Student: The target is a serine/threonine protein kinase from an unclassified Streptomyces.

Target sequence: MRLRRPASTAAAAVAIAAATALAASPAHAAEQWITFSYESPSGGWGYSTVTTGTSLKQLTCDQGTPDGLRTVSHLTMPNGNVHTLHASQGSGKCIDGSYSPMRGTYTLRVCLRNGAYGTDRHCDQNTFQY

Starting nanobody, numbered sequentially along the chain: QVQLQESGGGSVQPGGSLTLSCAASGYTDNIKFMGWFRQAPGKENEGVAAIRWSDDSTTYADSVKGRFTISRDNAKDTVYLRMNSLKPEDTAIYYCASSTYDEDYGGYLLYWGQGTQVTVSS

Structure prediction before any mutation:
Amino acid sequence: MRLRRPASTAAAAVAIAAATALAASPAHAAEQWITFSYESPSGGWGYSTVTTGTSLKQLTCDQGTPDGLRTVSHLTMPNGNVHTLHASQGSGKCIDGSYSPMRGTYTLRVCLRNGAYGTDRHCDQNTFQY
Amino acid sequence: QVQLQESGGGSVQPGGSLTLSCAASGYTDNIKFMGWFRQAPGKENEGVAAIRWSDDSTTYADSVKGRFTISRDNAKDTVYLRMNSLKPEDTAIYYCASSTYDEDYGGYLLYWGQGTQVTVSS
């Protein structure tokens, strides 16, 4: 897949890219899964994606008002290991992790949380096979 | 499979307005969310707005609240982003995205459009 980027900087965005890598070979196009969490009607929101490739990338982004809410994602791997990411640096900021891919069932759960020790709220999840 | 086609990008002076549209086609019965993301030069990809298909509830990035409105056409699988009071900071490639259930892969896959350029320059 060809990325649609400005020619200016090394800031090659990949949101699709791995996707970008996403459209490499048709048989090996990278896949992305997404889970959203948001507080309706006018609260914070965030999301997490999992992107396949030579490594498996978990991206978690907070997109709402930084009113004490952060976006927290929990990626449960097929072997049962859980990777938790906190997007806590304010609205529009992301954090990522990269892991060795494995085949099996994944669950990507995303919640909003008030502070590091608060209760998870507005959770949603995405269970998928890779 | 879902295909997304954006339109409506262009150049405008500060304070101006544009409306982007994104038409979804293919197996669109299983859309959960559609929305807009943007990538500015030198910046990370940012979620801009999203609309949930089941109840039309909407959410917005703080940087665009009060200026941008996401909506959809009830008769079509099309979403719109009305952008008012545009600022130079809004200059970016805007990408339509959908969260759509895919039976072959299981779960809600993220599908992307090709992107449309919005330029706000004085």

Tutor: All the structures and binding outcomes here are computational estimates, not measurements.

Student: What does R52K do in the binder's CDR2?

Tutor: It is predicted to weaken binding. Like arginine, lysine rests against target Y38, and it adds a salt bridge to target D124, while binder W112 loses contact with target I16. The contacts don't clearly explain the decline.

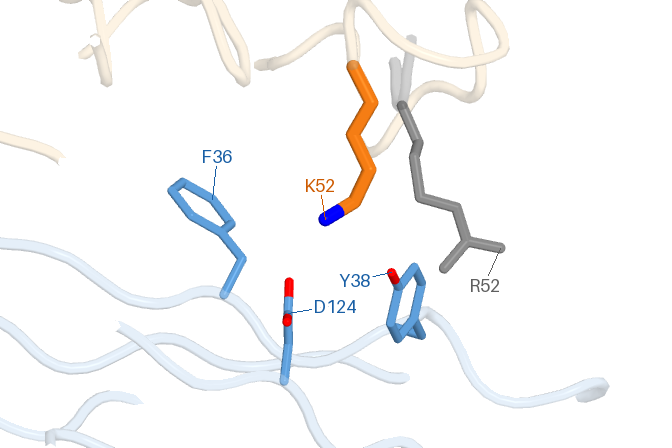
R52K, with the old side chain in gray, the new one in orange, and target F36, Y38 and D124 in blue. These views use one predicted model apiece and draw its polar contacts as dashes; the description keeps to bonds found in a majority of the models.

Student: What about Y108T, in CDR3?

Tutor: That is predicted to be deleterious. Tyrosine lies against target N126, and its backbone hydrogen-bonds to target I34 and N126. In a shifted pose, threonine trades these for contacts with target W33 and F128, so the ring may help position the loop.

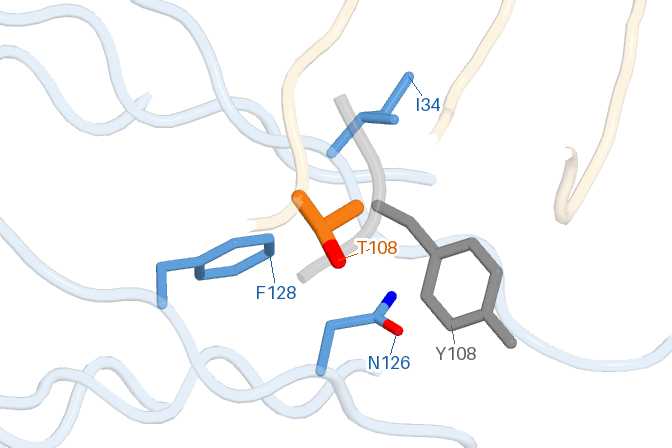
Y108T with target I34, N126 and F128.

Student: And L110F, further along that loop?

Tutor: Predicted binding weakens sharply. Leucine pairs its backbone with target Q32 and nestles against target Q32 and I34. The variant cannot be placed reliably on the target, so crowding by the larger ring is only a guess.

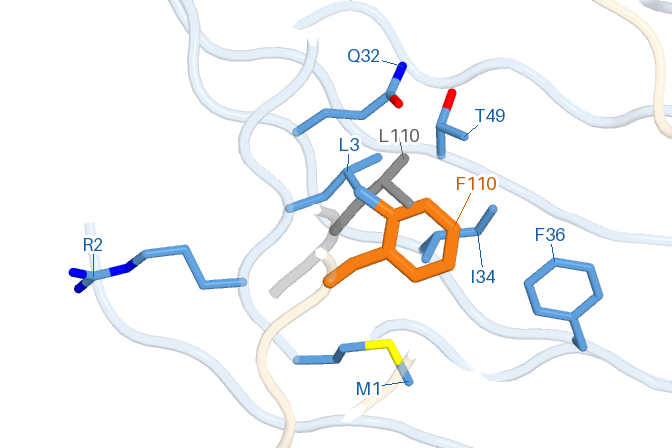
L110F with target residues including Q32, I34 and F36.

Student: How does S57K in CDR2 fare?

Tutor: It is predicted to diminish binding. Serine only grazes target Y38, whereas lysine forms a salt bridge with target E39. The pose shifts, perhaps costing more than the charge pair returns.

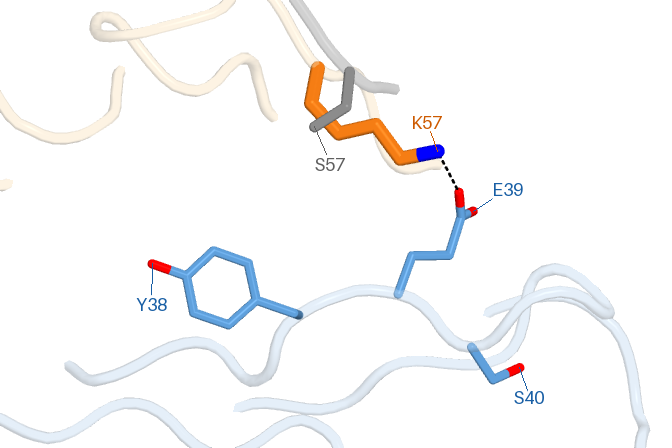
S57K with target Y38, E39 and S40.

Student: What happens with S99T+L110I in CDR3?

Tutor: The pair is predicted to weaken binding. Threonine sits closer to target I34 than serine does, and isoleucine keeps leucine's contacts, but the binder shifts and its Y105 leaves target W33. Neither substitution can be blamed alone.

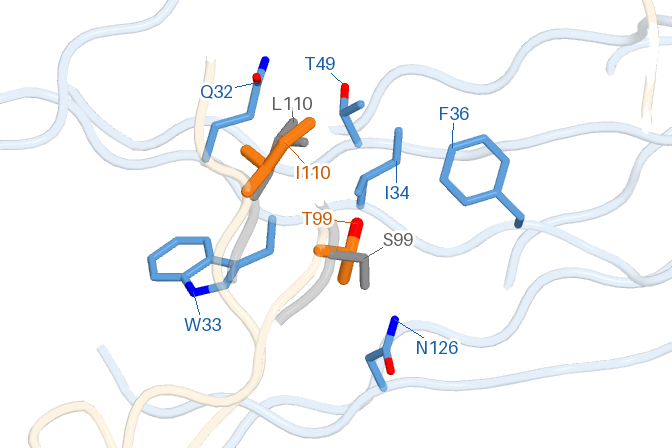
S99T+L110I with target residues including Q32, W33, I34 and F36.

Student: What about A50F in CDR2?

Tutor: It is predicted to strengthen binding. Alanine scarcely reaches target F36, while phenylalanine, in an adjusted pose, settles against target F36 and W45. The ring probably fills space beside these aromatic residues and shields them from water. This variant becomes the parent.

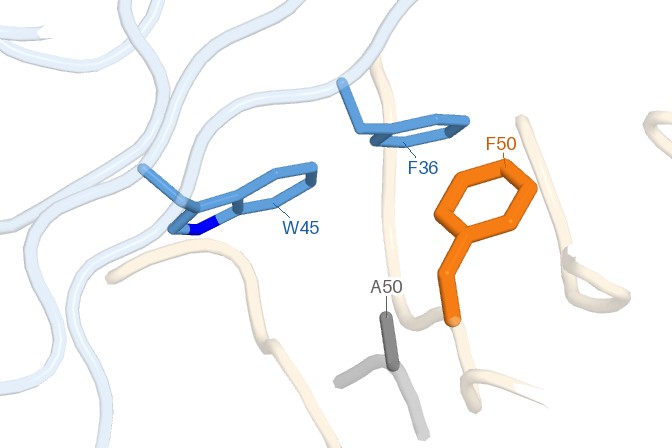
A50F with target F36 and W45.

Student: On that parent, what does S57D+Y108D do?

Tutor: It is predicted to be deleterious. Binder D57 stays against target Y38 and adds a hydrogen bond to target S40, while binder D108 retains the bonds to target I34 and N126. The pose shifts, but the contacts don't explain the result or single out either substitution.

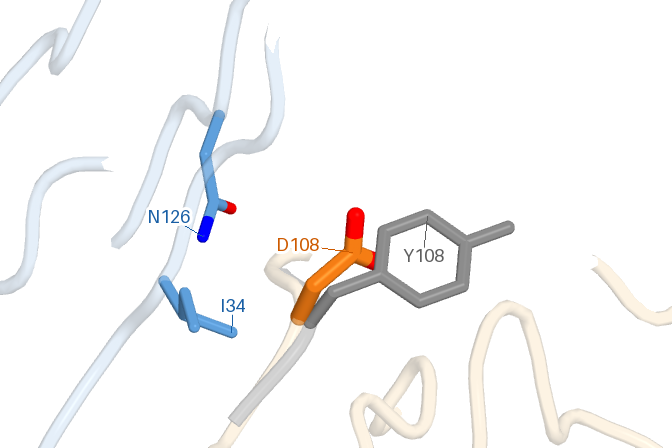
Y108D with target I34 and N126, the old binder overlaid on the new pose.

Student: And G107S in CDR3?

Tutor: Expect a large drop in predicted binding. Glycine only brushes the target. Serine hydrogen-bonds to target W33 and touches target F128, but neighboring binder Y108 no longer lies against target N126. The loop may need glycine's small size or backbone freedom.

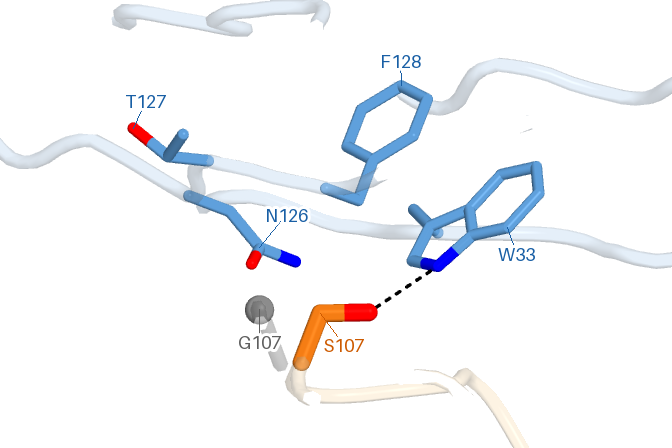
G107S with target W33, N126, T127 and F128.

Student: How about L109K in the same loop?

Tutor: That is predicted to boost binding. Lysine keeps leucine's contact with target W33 and adds a salt bridge to target E31. Its hydrocarbon stem and charged tip plausibly suit a ring beside an acid. As the pose shifts, binder G107 also gains a backbone hydrogen bond with target T127. The parent is now A50F+L109K.

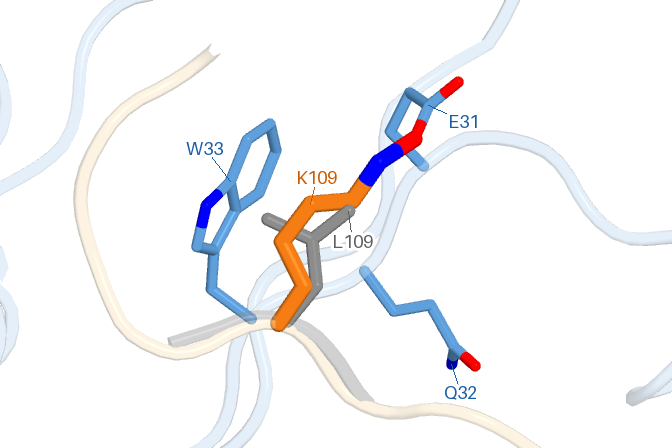
L109K with target E31, Q32 and W33.

Student: What does S99W do?

Tutor: It is predicted to be strongly deleterious. Serine hardly meets target I34, while tryptophan spreads across target I34, T35, F36 and N126. However, the binder moves, breaking the backbone bonds from its Y108 to target I34 and its G106 to target W33. The bulk probably displaces CDR3.

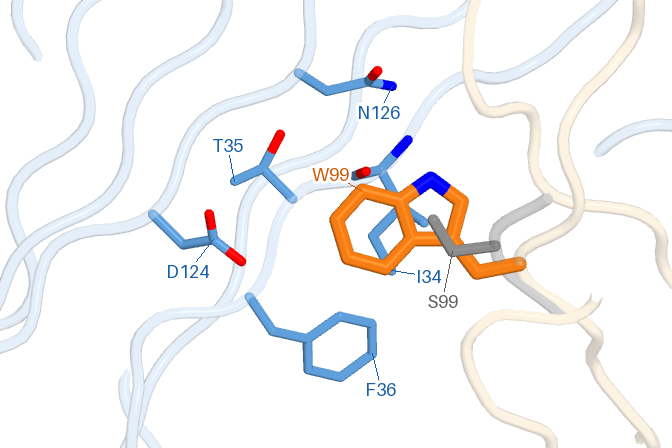
S99W with target I34, T35, F36, D124 and N126.

Student: And R52S+G106V, spanning CDR2 and CDR3?

Tutor: Together they are predicted to diminish binding. Serine gives up arginine's hydrogen bond and close contact with target Y38, and valine loses glycine's backbone bond to target W33. Binder G107 also unpairs from target T127 in the shifted pose. Either substitution could be responsible.

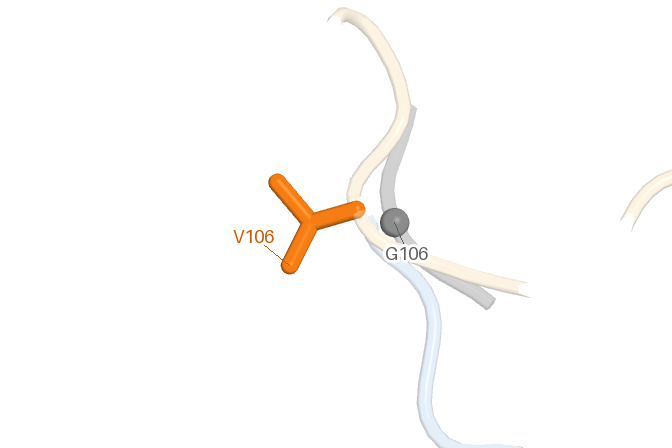
G106V, with the old binder overlaid on the new pose and no target residue near enough to draw.

Student: What about Y108D by itself?

Tutor: It is predicted to weaken binding. Aspartate preserves tyrosine's contacts with target I34 and N126, but the salt bridge between binder K32 and target D124 disappears. The added negative charge or the missing ring may disturb that neighborhood.

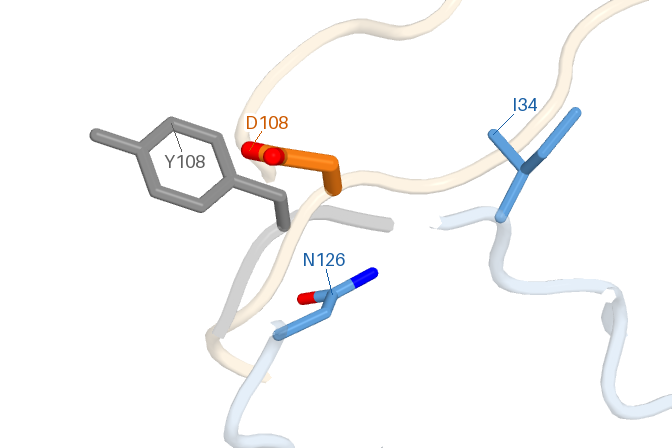
Y108D with target I34 and N126.

Student: How does G106A fare?

Tutor: It is predicted to be roughly neutral, so the parent stays. Alanine touches target Q129 instead of bonding to target W33. The pose shifts and binder G107 and Y108 lose backbone pairing, while binder R52 gains a salt bridge to target D124. Gains and losses may cancel.

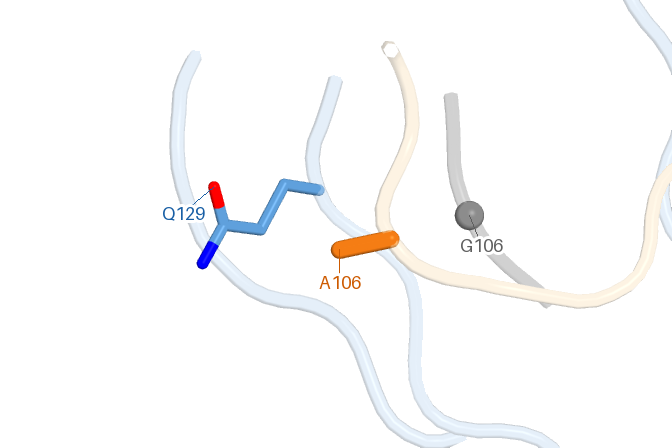
G106A with target Q129.

Student: What happens with F33Y+Y105R, in CDR1 and CDR3?

Tutor: The combination is predicted to be beneficial. Binder position 33 keeps a ring against target F36. At 105, arginine retains the contact with target W33 and the backbone pairing with target Q129, and turns simple contact with target E31 into a salt bridge. That bridge may help, but neither substitution is tested alone. Both join the parent.

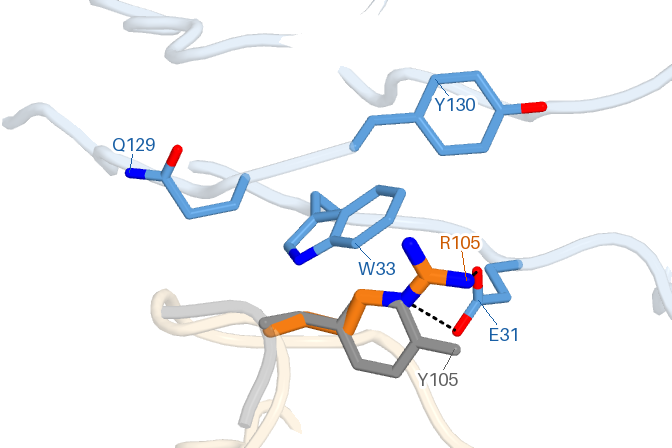
Y105R with target E31, W33, Q129 and Y130.

Student: And Y108I?

Tutor: It is predicted to weaken binding greatly. Isoleucine keeps tyrosine's contacts, yet binder K32 loses its salt bridge, and binder R105 and G107 lose their backbone bonds to target Q129 and T127. Since an uncharged replacement also suffers, tyrosine's shape probably supports the surrounding interface.

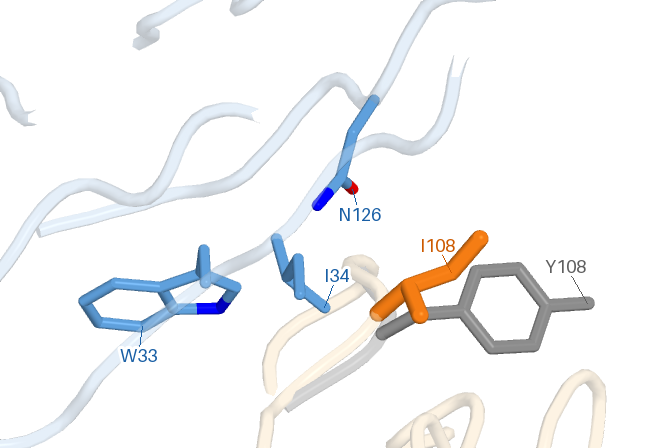
Y108I with target W33, I34 and N126.

Student: What about Y108V+L110F?

Tutor: Predicted binding diminishes steeply. Phenylalanine keeps leucine's contacts here, but valine drops the backbone bond to target N126. Binder K32 and G106 also lose their bonds to target D124 and W33. This fits the earlier results at both positions, though their shares cannot be separated.

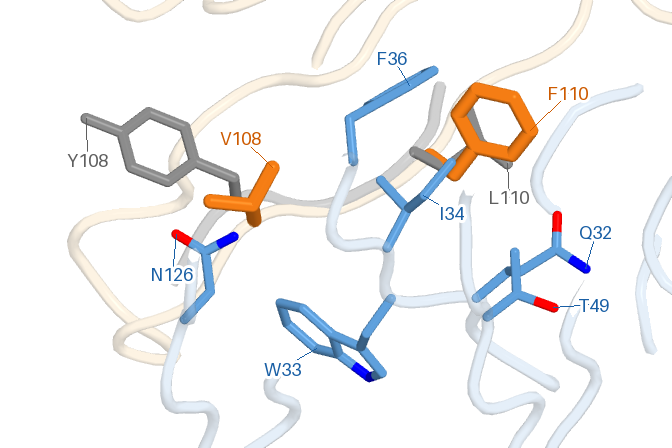
Y108V+L110F with target residues including Q32, W33, I34 and N126.

Student: What does L110K do?

Tutor: It is predicted to be deleterious. Lysine retains leucine's contacts and adds a hydrogen bond to target Q32, while binder W112 loses its own to that residue. Placing a charge beside the nonpolar target I34 may also be costly.

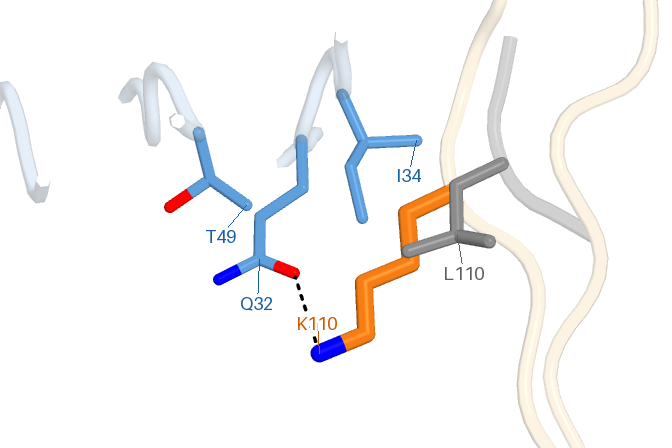
L110K with target Q32, I34 and T49.

Student: Which design comes out best overall?

Tutor: The one carrying F33Y+A50F+Y105R+L109K. It is predicted to bind far more strongly than the starting nanobody, and its interface is modelled with confidence.

Its sequence: QVQLQESGGGSVQPGGSLTLSCAASGYTDNIKYMGWFRQAPGKENEGVAFIRWSDDSTTYADSVKGRFTISRDNAKDTVYLRMNSLKPEDTAIYYCASSTYDEDRGGYKLYWGQGTQVTVSS

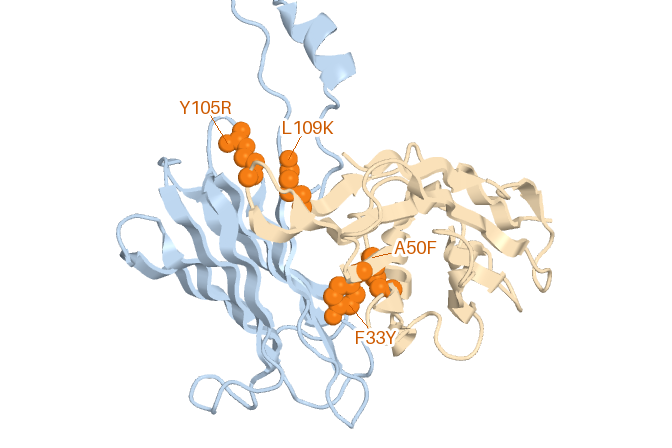
The whole final complex, with the target in pale blue, the binder in pale orange, and side chains that differ from the start as orange spheres.

Student: So what does this target want from a binder?

Tutor: The predictions favor a CDR3 that pairs its backbone with the target's strands: binder positions 105, 107, 108 and 110 bond to target Q129, T127, I34 and Q32, respectively. Among the residues tried, glycine does best at 107, tyrosine at 108 and leucine at 110, while 106 tolerates alanine.

Around that core, they favor an aromatic side chain at binder position 50 against target F36 and W45, and a long, positive one at 109 beside target E31 and W33. Arginine at 105 and tyrosine at 33 are supported as a pair. Binder R52 is worth keeping against target Y38, and several poorer variants lose the bridge from binder K32 to target D124.

They disfavor bulk at binder position 99, lysine at 57, a ring or a positive charge at 110, and removing the ring at 108. An added salt bridge or broader contact does not ensure stronger predicted binding, and the favored substitutions all leave the CDR3 backbone pairing intact.